# A nanobody against a Cellvibrionaceae polyhydroxyalkanoic acid system protein

We begin with a nanobody that rests its three binding loops against a helical face of our target, a polyhydroxyalkanoic acid system protein from Cellvibrionaceae.

Here is the target: MKEVRVRRQHQLGQQACLEIADKITDGLINRIGGSKSVDGNTIHYKHISGSKGELVATDSALEINVKLGLLVRSLGKTIEQEINEACDKHLG

And here is the starting nanobody: QVQLVESGGGLVQAGGSLRLSCAASGFLAAFGRMAWYRQAPGKEREWVAAINGLFGIIKYADSVKGRFTISRDNAKNTVYLQMNSLKPEDTAVYYCYVQTSGDYWGQGTQVTVSA

Structure prediction before any mutation:
């Protein structure tokens, strides 16, 4: 199973990072659907394609891991690029 | 396979506006990064604006910021380029570009801005 992993450092603190991760995930759901659940400082995302995401907010980093469903594995490079662009926009 | 159909080019006086459209079709096109490029005679193709497929994040070339607006209609899988305050130096063939698992280009639409 192809995975995408992105770690972005920040100086915003865990609560602000979690709010940003939540905003990023809501934007994704609005665009392509799916669902989320929040467990402490971790947001879990699931999509009908079989893809699953995990966004972990810490005091100093946002850690994003996506396991791609079989039918969308060819998009891994594009998805990684777009995740980095979302981080650029929201974390600076 | 991804197919791109461009429209909206034409002749316009300086200061005028045009709206370009690019409809994308194909299984993976809905997830693709979409962009506009342009190529003036004798010059290399240059990037103009982009919108990413998952998050709708928008970027512009410095030469068009504040004058051009890229947008996307998710239901139609169509990207638009609203071009305002047009200048003669905006004259070019404008190309739609979609990046999915591969790179896909439209055939281009001519934009001509007269003084």
């Amino acid at each position: 199973m192809k995975e995408v992993r992105v770690r972005r450092q920040h100086q915003l603190g865990q609560q602000a990072c979690l709010e940003i991760a939540d905003k990023i995930t809501d934007g994704l759901i609005n665009r392509i659907g799916g669902s989320k659940s929040v467990d402490g400082n971790t947001i879990h995302y699931k999509h009908i394609s079989g893809s699953k995401g995990e966004l972990v907010a810490t005091d100093s980093a946002l850690e994003i891991n996506v396991k791609l469903g079989l039918l969308v594995r060819s998009l891994g490079k594009t998805i990684e690029q777009e995740i980095n662009e979302a981080c650029d926009k929201h974390l600076g | 396979q991804v197919q791109l159909v461009e429209s909206g080019g034409g002749l316009v006086q300086a200061g005028g506006s045009l709206r370009l459209s690019c409809a994308a079709s194909g299984f993976l096109a809905a997830f693709g990064r979409m962009a506009w490029y342009r190529q003036a005679p004798g010059k290399e193709r240059e990037w103009v604006a982009a919108i990413n497929g998952l998050f709708g994040i928008i970027k512009y070339a410095d030469s068009v910021k504040g004058r051009f607006t890229i947008s996307r209609d998710n239901a139609k899988n169509t990207v638009y380029l609203q071009m305002n305050s047009l200048k003669p130096e905006d004259t070019a063939v404008y190309y739609c570009y979609v990046q999915t698992s591969g790179d896909y280009w439209g055939q281009g639409t001519q934009v001509t801005v007269s003084a």

Every structure and outcome here is a computed prediction, unsupported by experiment. Numbering runs sequentially along each chain, without an antibody scheme.

In the binder's CDR1, L28 and F31 lean on target L75, and R33 forms a salt bridge with target E85. In CDR2, L54 and F55 meet a largely hydrophobic patch around the target's own L28. CDR3 touches target S74 and T78. Each trial makes replacements in the running best, initially this design.

## N to H at position 52, L to K at position 54

Our first trial combines N to H at position 52 with L to K at position 54, and is predicted to impair binding severely. Binder N52 hydrogen-bonds to target E85, while L54 nestles against target L28, I32, I79 and E82. The variant cannot be placed reliably. A charged lysine among hydrocarbon side chains is a plausible cause, but the histidine may contribute.

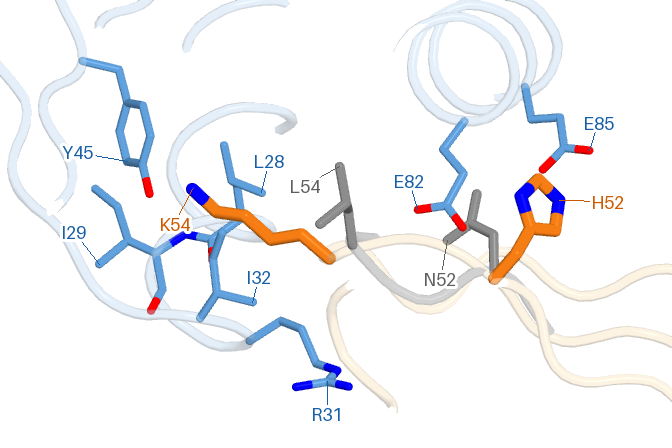
The replacements at 52 and 54 overlaid on the earlier pose, with old side chains gray, new ones orange, and target residues including L28, I32, E82 and E85 blue. Dashes in these pictures mark polar contacts in a single prediction; the description keeps to bonds found in a majority of the models.

## G to Q at position 53

G to Q at position 53 is predicted to be tolerated, with no real gain, so we keep glycine. Either residue hydrogen-bonds to target R31 and E82 through backbone interactions. There seems to be room for a side chain, but glutamine adds no contact.

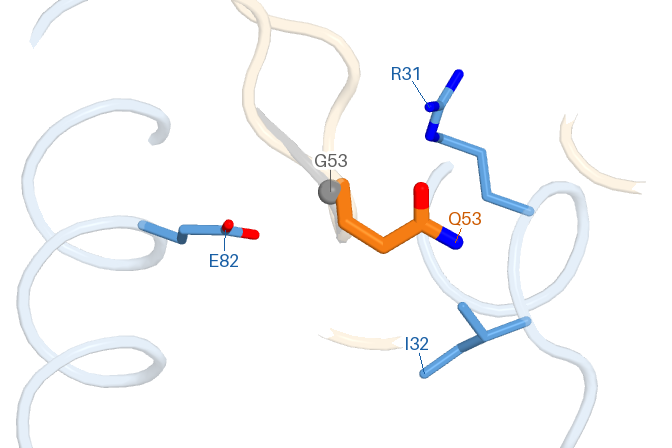
G to Q at position 53, beside target R31, I32 and E82.

## F to N at position 31

By the score, F to N at position 31 is far inferior. The binder's ring lies against target I32 and L75; with asparagine, no dependable pose emerges. A small polar amide probably cannot cover that greasy surface.

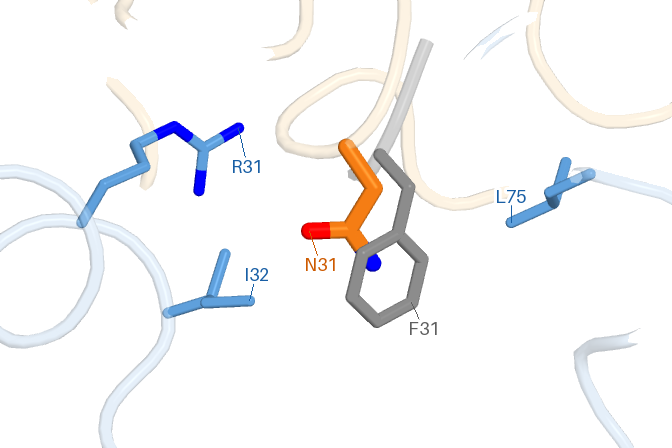
F to N at position 31, laid onto the earlier pose near target R31, I32 and L75.

## F to H at position 55

Next, F to H at position 55 is predicted to be highly damaging. Phenylalanine fits among target I24, L28, E82, I83 and A86, whereas the variant's placement is uncertain. Histidine is also aromatic, but smaller and more polar, which suggests that a ring alone is insufficient.

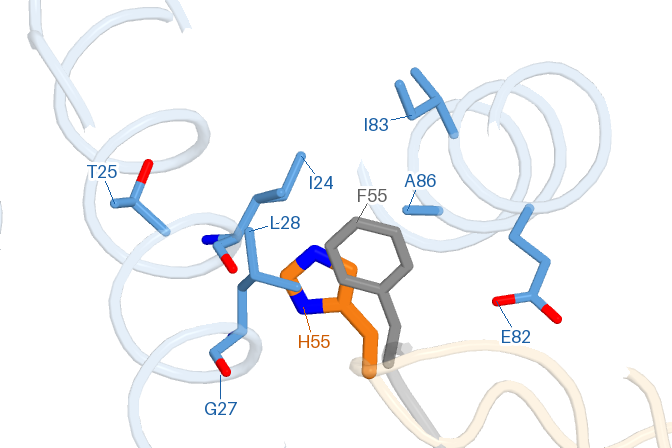
F to H at position 55, overlaid on the earlier pose among target I24, L28, I83 and A86.

## R to Y at position 33, F to I at position 55

Together, R to Y at position 33 and F to I at position 55 are predicted to impair binding greatly. Tyrosine lacks the charge for the salt bridge to target E85, and isoleucine lacks the broad ring that meets target I24 and I83. No convincing pose remains, and either replacement could be responsible.

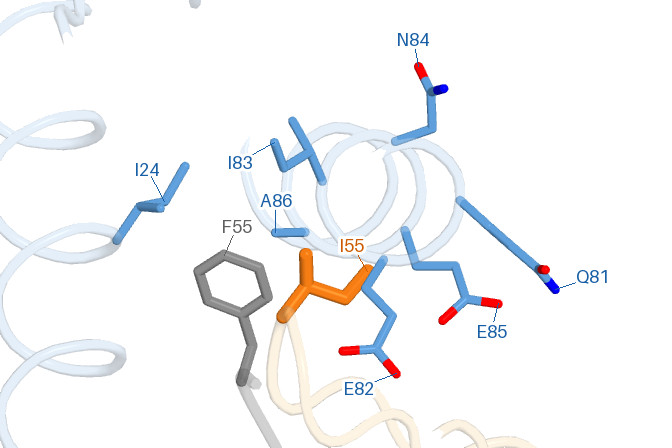
F to I at position 55, on the earlier pose near target I24, E82, I83 and A86.

## F to R at position 27, G to M at position 56

Pairing F to R at position 27 with G to M at position 56 is predicted to be advantageous, and both enter the running best. Binder F27 only grazes target L71, and arginine finds no lasting partner. At 56, glycine has no stable contact, while methionine lies against target R31. That added packing may help, as may a more polar residue at 27; we cannot separate the effects.

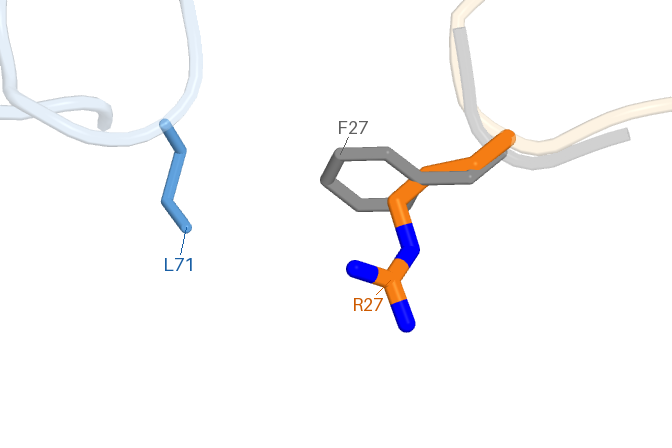
F to R at position 27, with target L71.

## L to I at position 54

L to I at position 54 is far inferior to the running best by the score. Isoleucine still touches target I79 and E82 but loses L28 and I32. Elsewhere, binder F55 gains a backbone hydrogen bond to target E82, R33 loses its own, and binder Q99 loses its bond to target Q81. Since the two side chains are isomers, shape is the likely issue: isoleucine branches closer to the backbone.

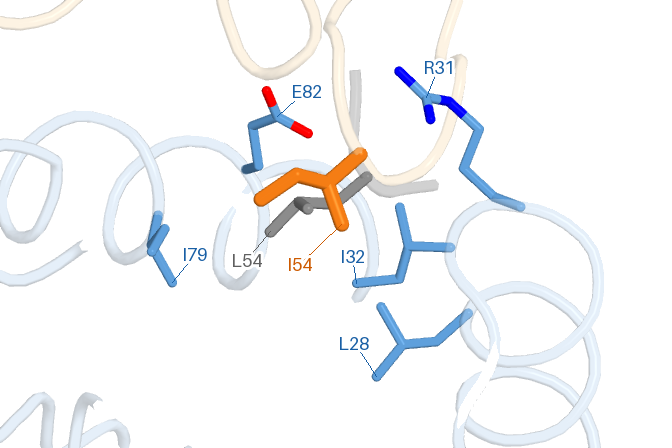
L to I at position 54, among target L28, I32, I79 and E82.

## G to N at position 53

G to N at position 53 is predicted to improve binding, and we carry it forward. Asparagine preserves the backbone bonds and adds a hydrogen bond to target R31, which the longer glutamine does not make. Its amide may simply sit at a better distance. Other shifts could matter too: binder R33 and Q99 gain packing, while F31 leaves target I32 and binder A30 and R33 lose backbone bonds.

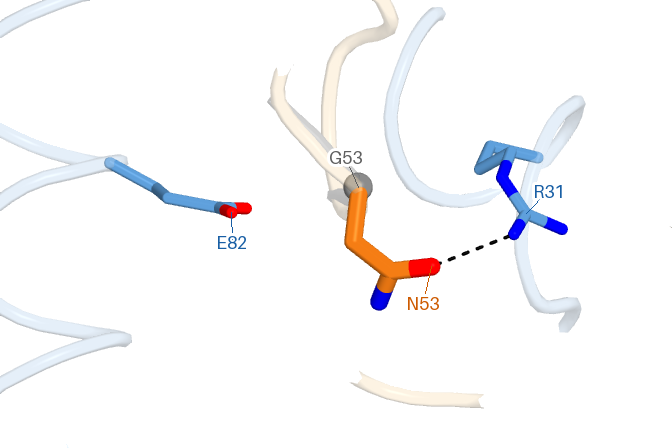
G to N at position 53, with target R31 and E82.

## L to F at position 28, I to P at position 57

The prediction for L to F at position 28 with I to P at position 57 is severely impaired binding. Beforehand, binder L28 touches target L75, and I57 rests on target E85, A86 and K89. Afterward, the pose is unresolved. The bulkier ring might crowd its neighbors, or proline might distort CDR2.

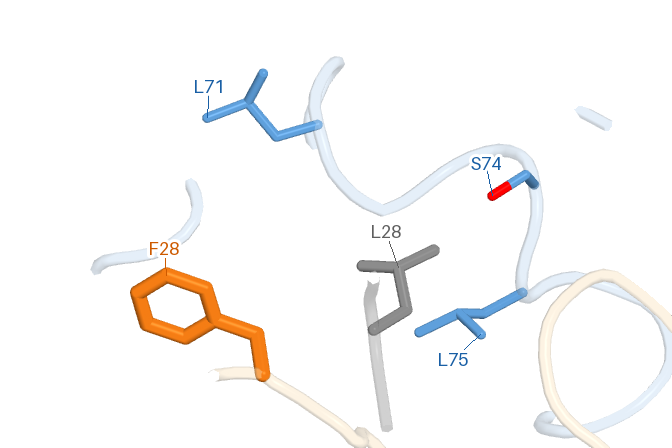
L to F at position 28, superimposed on the earlier pose by target L71, S74 and L75.

## S to D at position 101

S to D at position 101 is superior by the score and joins the running best. Both residues touch target S74, and binder L28 loses its contact with target L75. Aspartate brings a negative charge, but the contacts do not explain the gain.

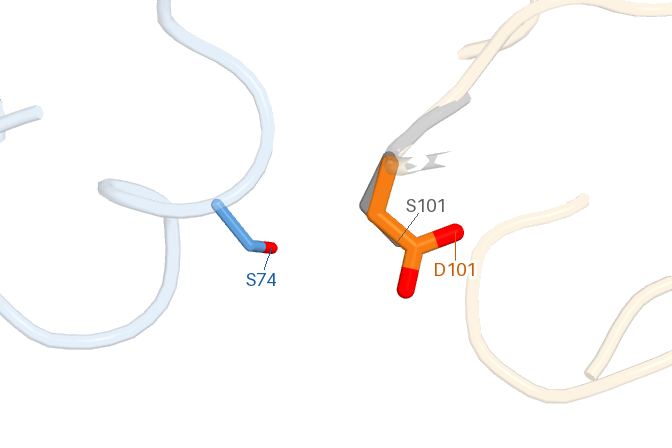
S to D at position 101, beside target S74.

## D to T at position 101

D to T at position 101 is predicted to be damaging, so aspartate stays. Threonine keeps the contact with target S74, and binder L28 returns to target L75. With both hydroxyl residues trailing aspartate, we might infer a preference for its charge, although no salt bridge appears.

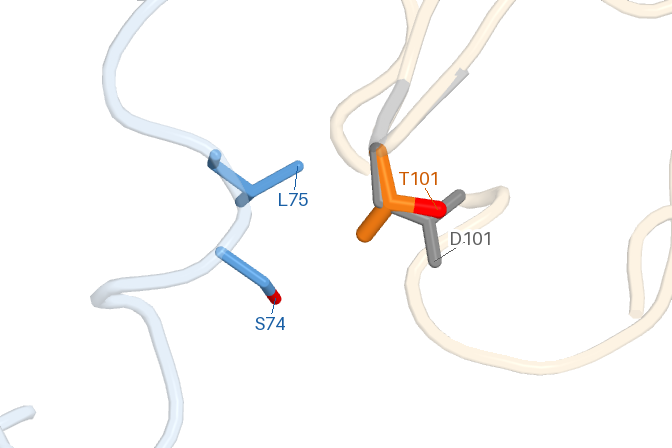
D to T at position 101, near target S74 and L75.

## T to G at position 100

T to G at position 100 is predicted to be tolerated, leaving the running best unchanged. The backbone hydrogen bond to target T78 survives, which suggests that threonine's side chain contributes little.

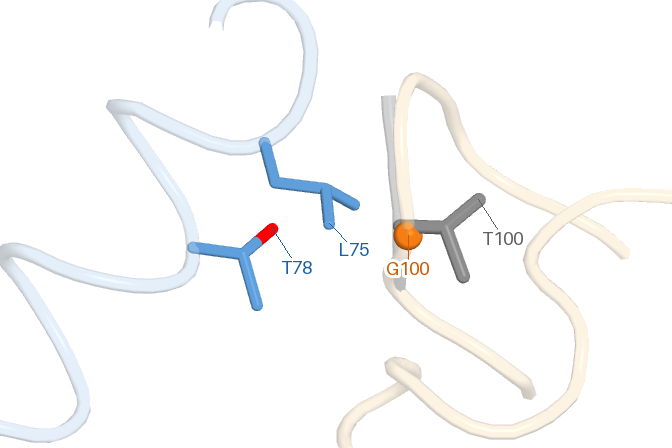
T to G at position 100, with target L75 and T78.

## L to I at position 54, with N53 and D101

Tried on the updated running best, L to I at position 54 is again predicted to be strongly damaging. This time isoleucine loses target I79 as well as L28 and I32, retaining only E82. Seeing this in two backgrounds strengthens the argument for leucine's shape.

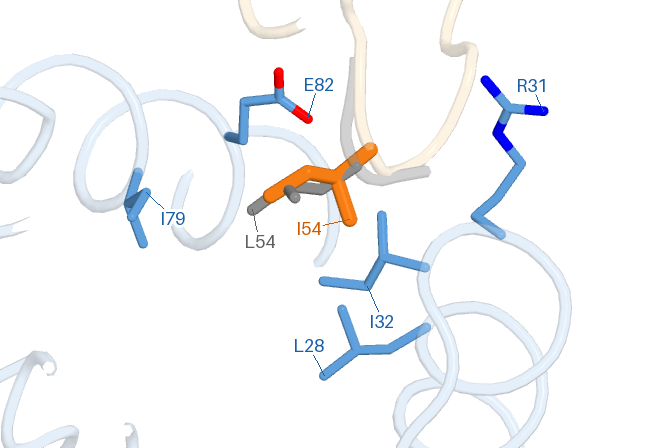
L to I at position 54, with target L28, R31, I32, I79 and E82.

## M to P at position 56

By the score, M to P at position 56 is inferior, and we keep methionine. The replacement trades packing against target R31 for a backbone hydrogen bond to target K89. This fits a useful role for methionine, though proline's rigidity could also be the cost.

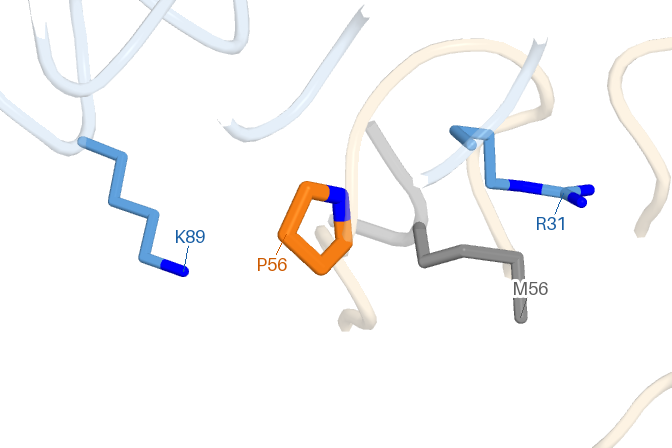
M to P at position 56, with target R31 and K89.

## L to A at position 54

L to A at position 54 is predicted to impair binding sharply. Leucine spans target L28, I32 and I79, while the alanine variant has no trustworthy placement. A methyl group is presumably too short to fill that space.

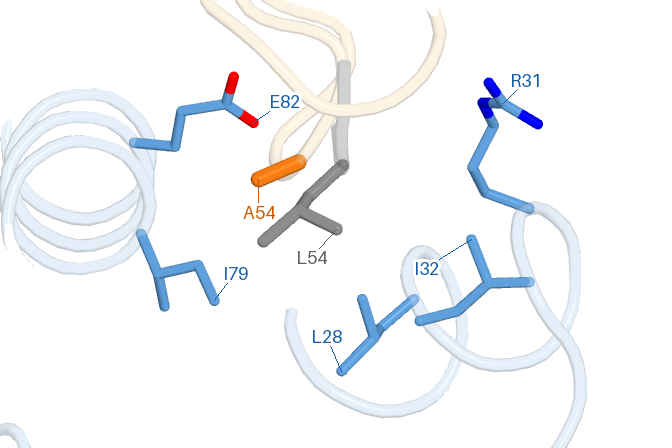
L to A at position 54, on the earlier pose among target L28, I32, I79 and E82.

## F to I at position 55, I to L at position 57

Combining F to I at position 55 with I to L at position 57 is far inferior by the score. Binder F55 reaches target I24, L28 and I83, and binder I57 covers target A86 and K89; the variant settles into no clear pose. Both replacements are hydrophobic, so size or shape probably matters, though neither is tested alone.

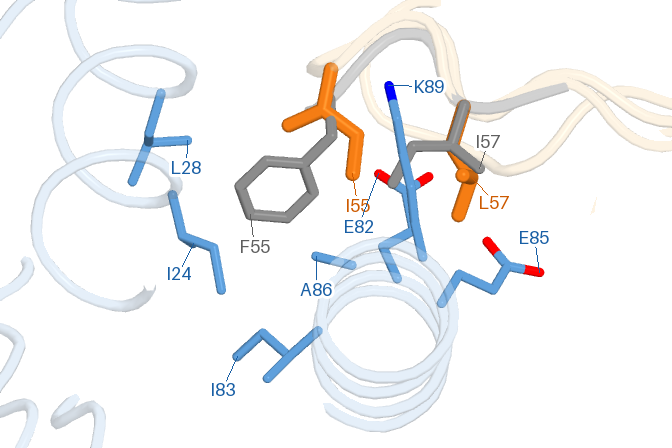
The replacements at 55 and 57, overlaid on the earlier pose near target I24, L28, I83, A86 and K89.

## The overall best and what the target wants

Our overall best carries F to R at position 27, G to N at position 53, G to M at position 56 and S to D at position 101. It is far superior to the start by the score, and its interface is predicted with confidence.

Its sequence is: QVQLVESGGGLVQAGGSLRLSCAASGRLAAFGRMAWYRQAPGKEREWVAAINNLFMIIKYADSVKGRFTISRDNAKNTVYLQMNSLKPEDTAVYYCYVQTDGDYWGQGTQVTVSA

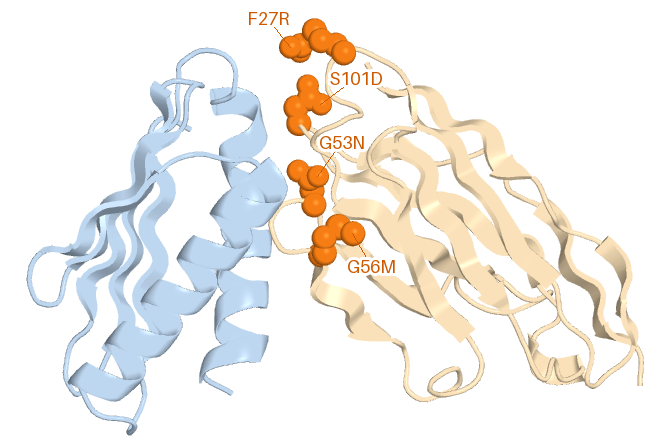
The final complex, with the target pale blue, the binder pale orange, and side chains that differ from the start as orange spheres.

So what does this target want? The predictions favor a closely fitted hydrophobic center: leucine at binder position 54 against target L28, I32 and I79, phenylalanine at 55 against target I24, L28 and I83, and phenylalanine at 31 over target L75.

Around that center, they favor a short amide at 53 and a flexible methionine at 56, both meeting target R31, and aspartate at 101, for unclear reasons. Binder R33 and K59 form salt bridges with target E85 and D88, though no trial isolates their value. Position 100 appears to need only its backbone.

The predictions argue against shrinking or rebranching L54, putting polar residues in place of F31 or F55, and introducing proline at 56. At the center of this site, they favor hydrophobic side chains with the shape and reach to fit.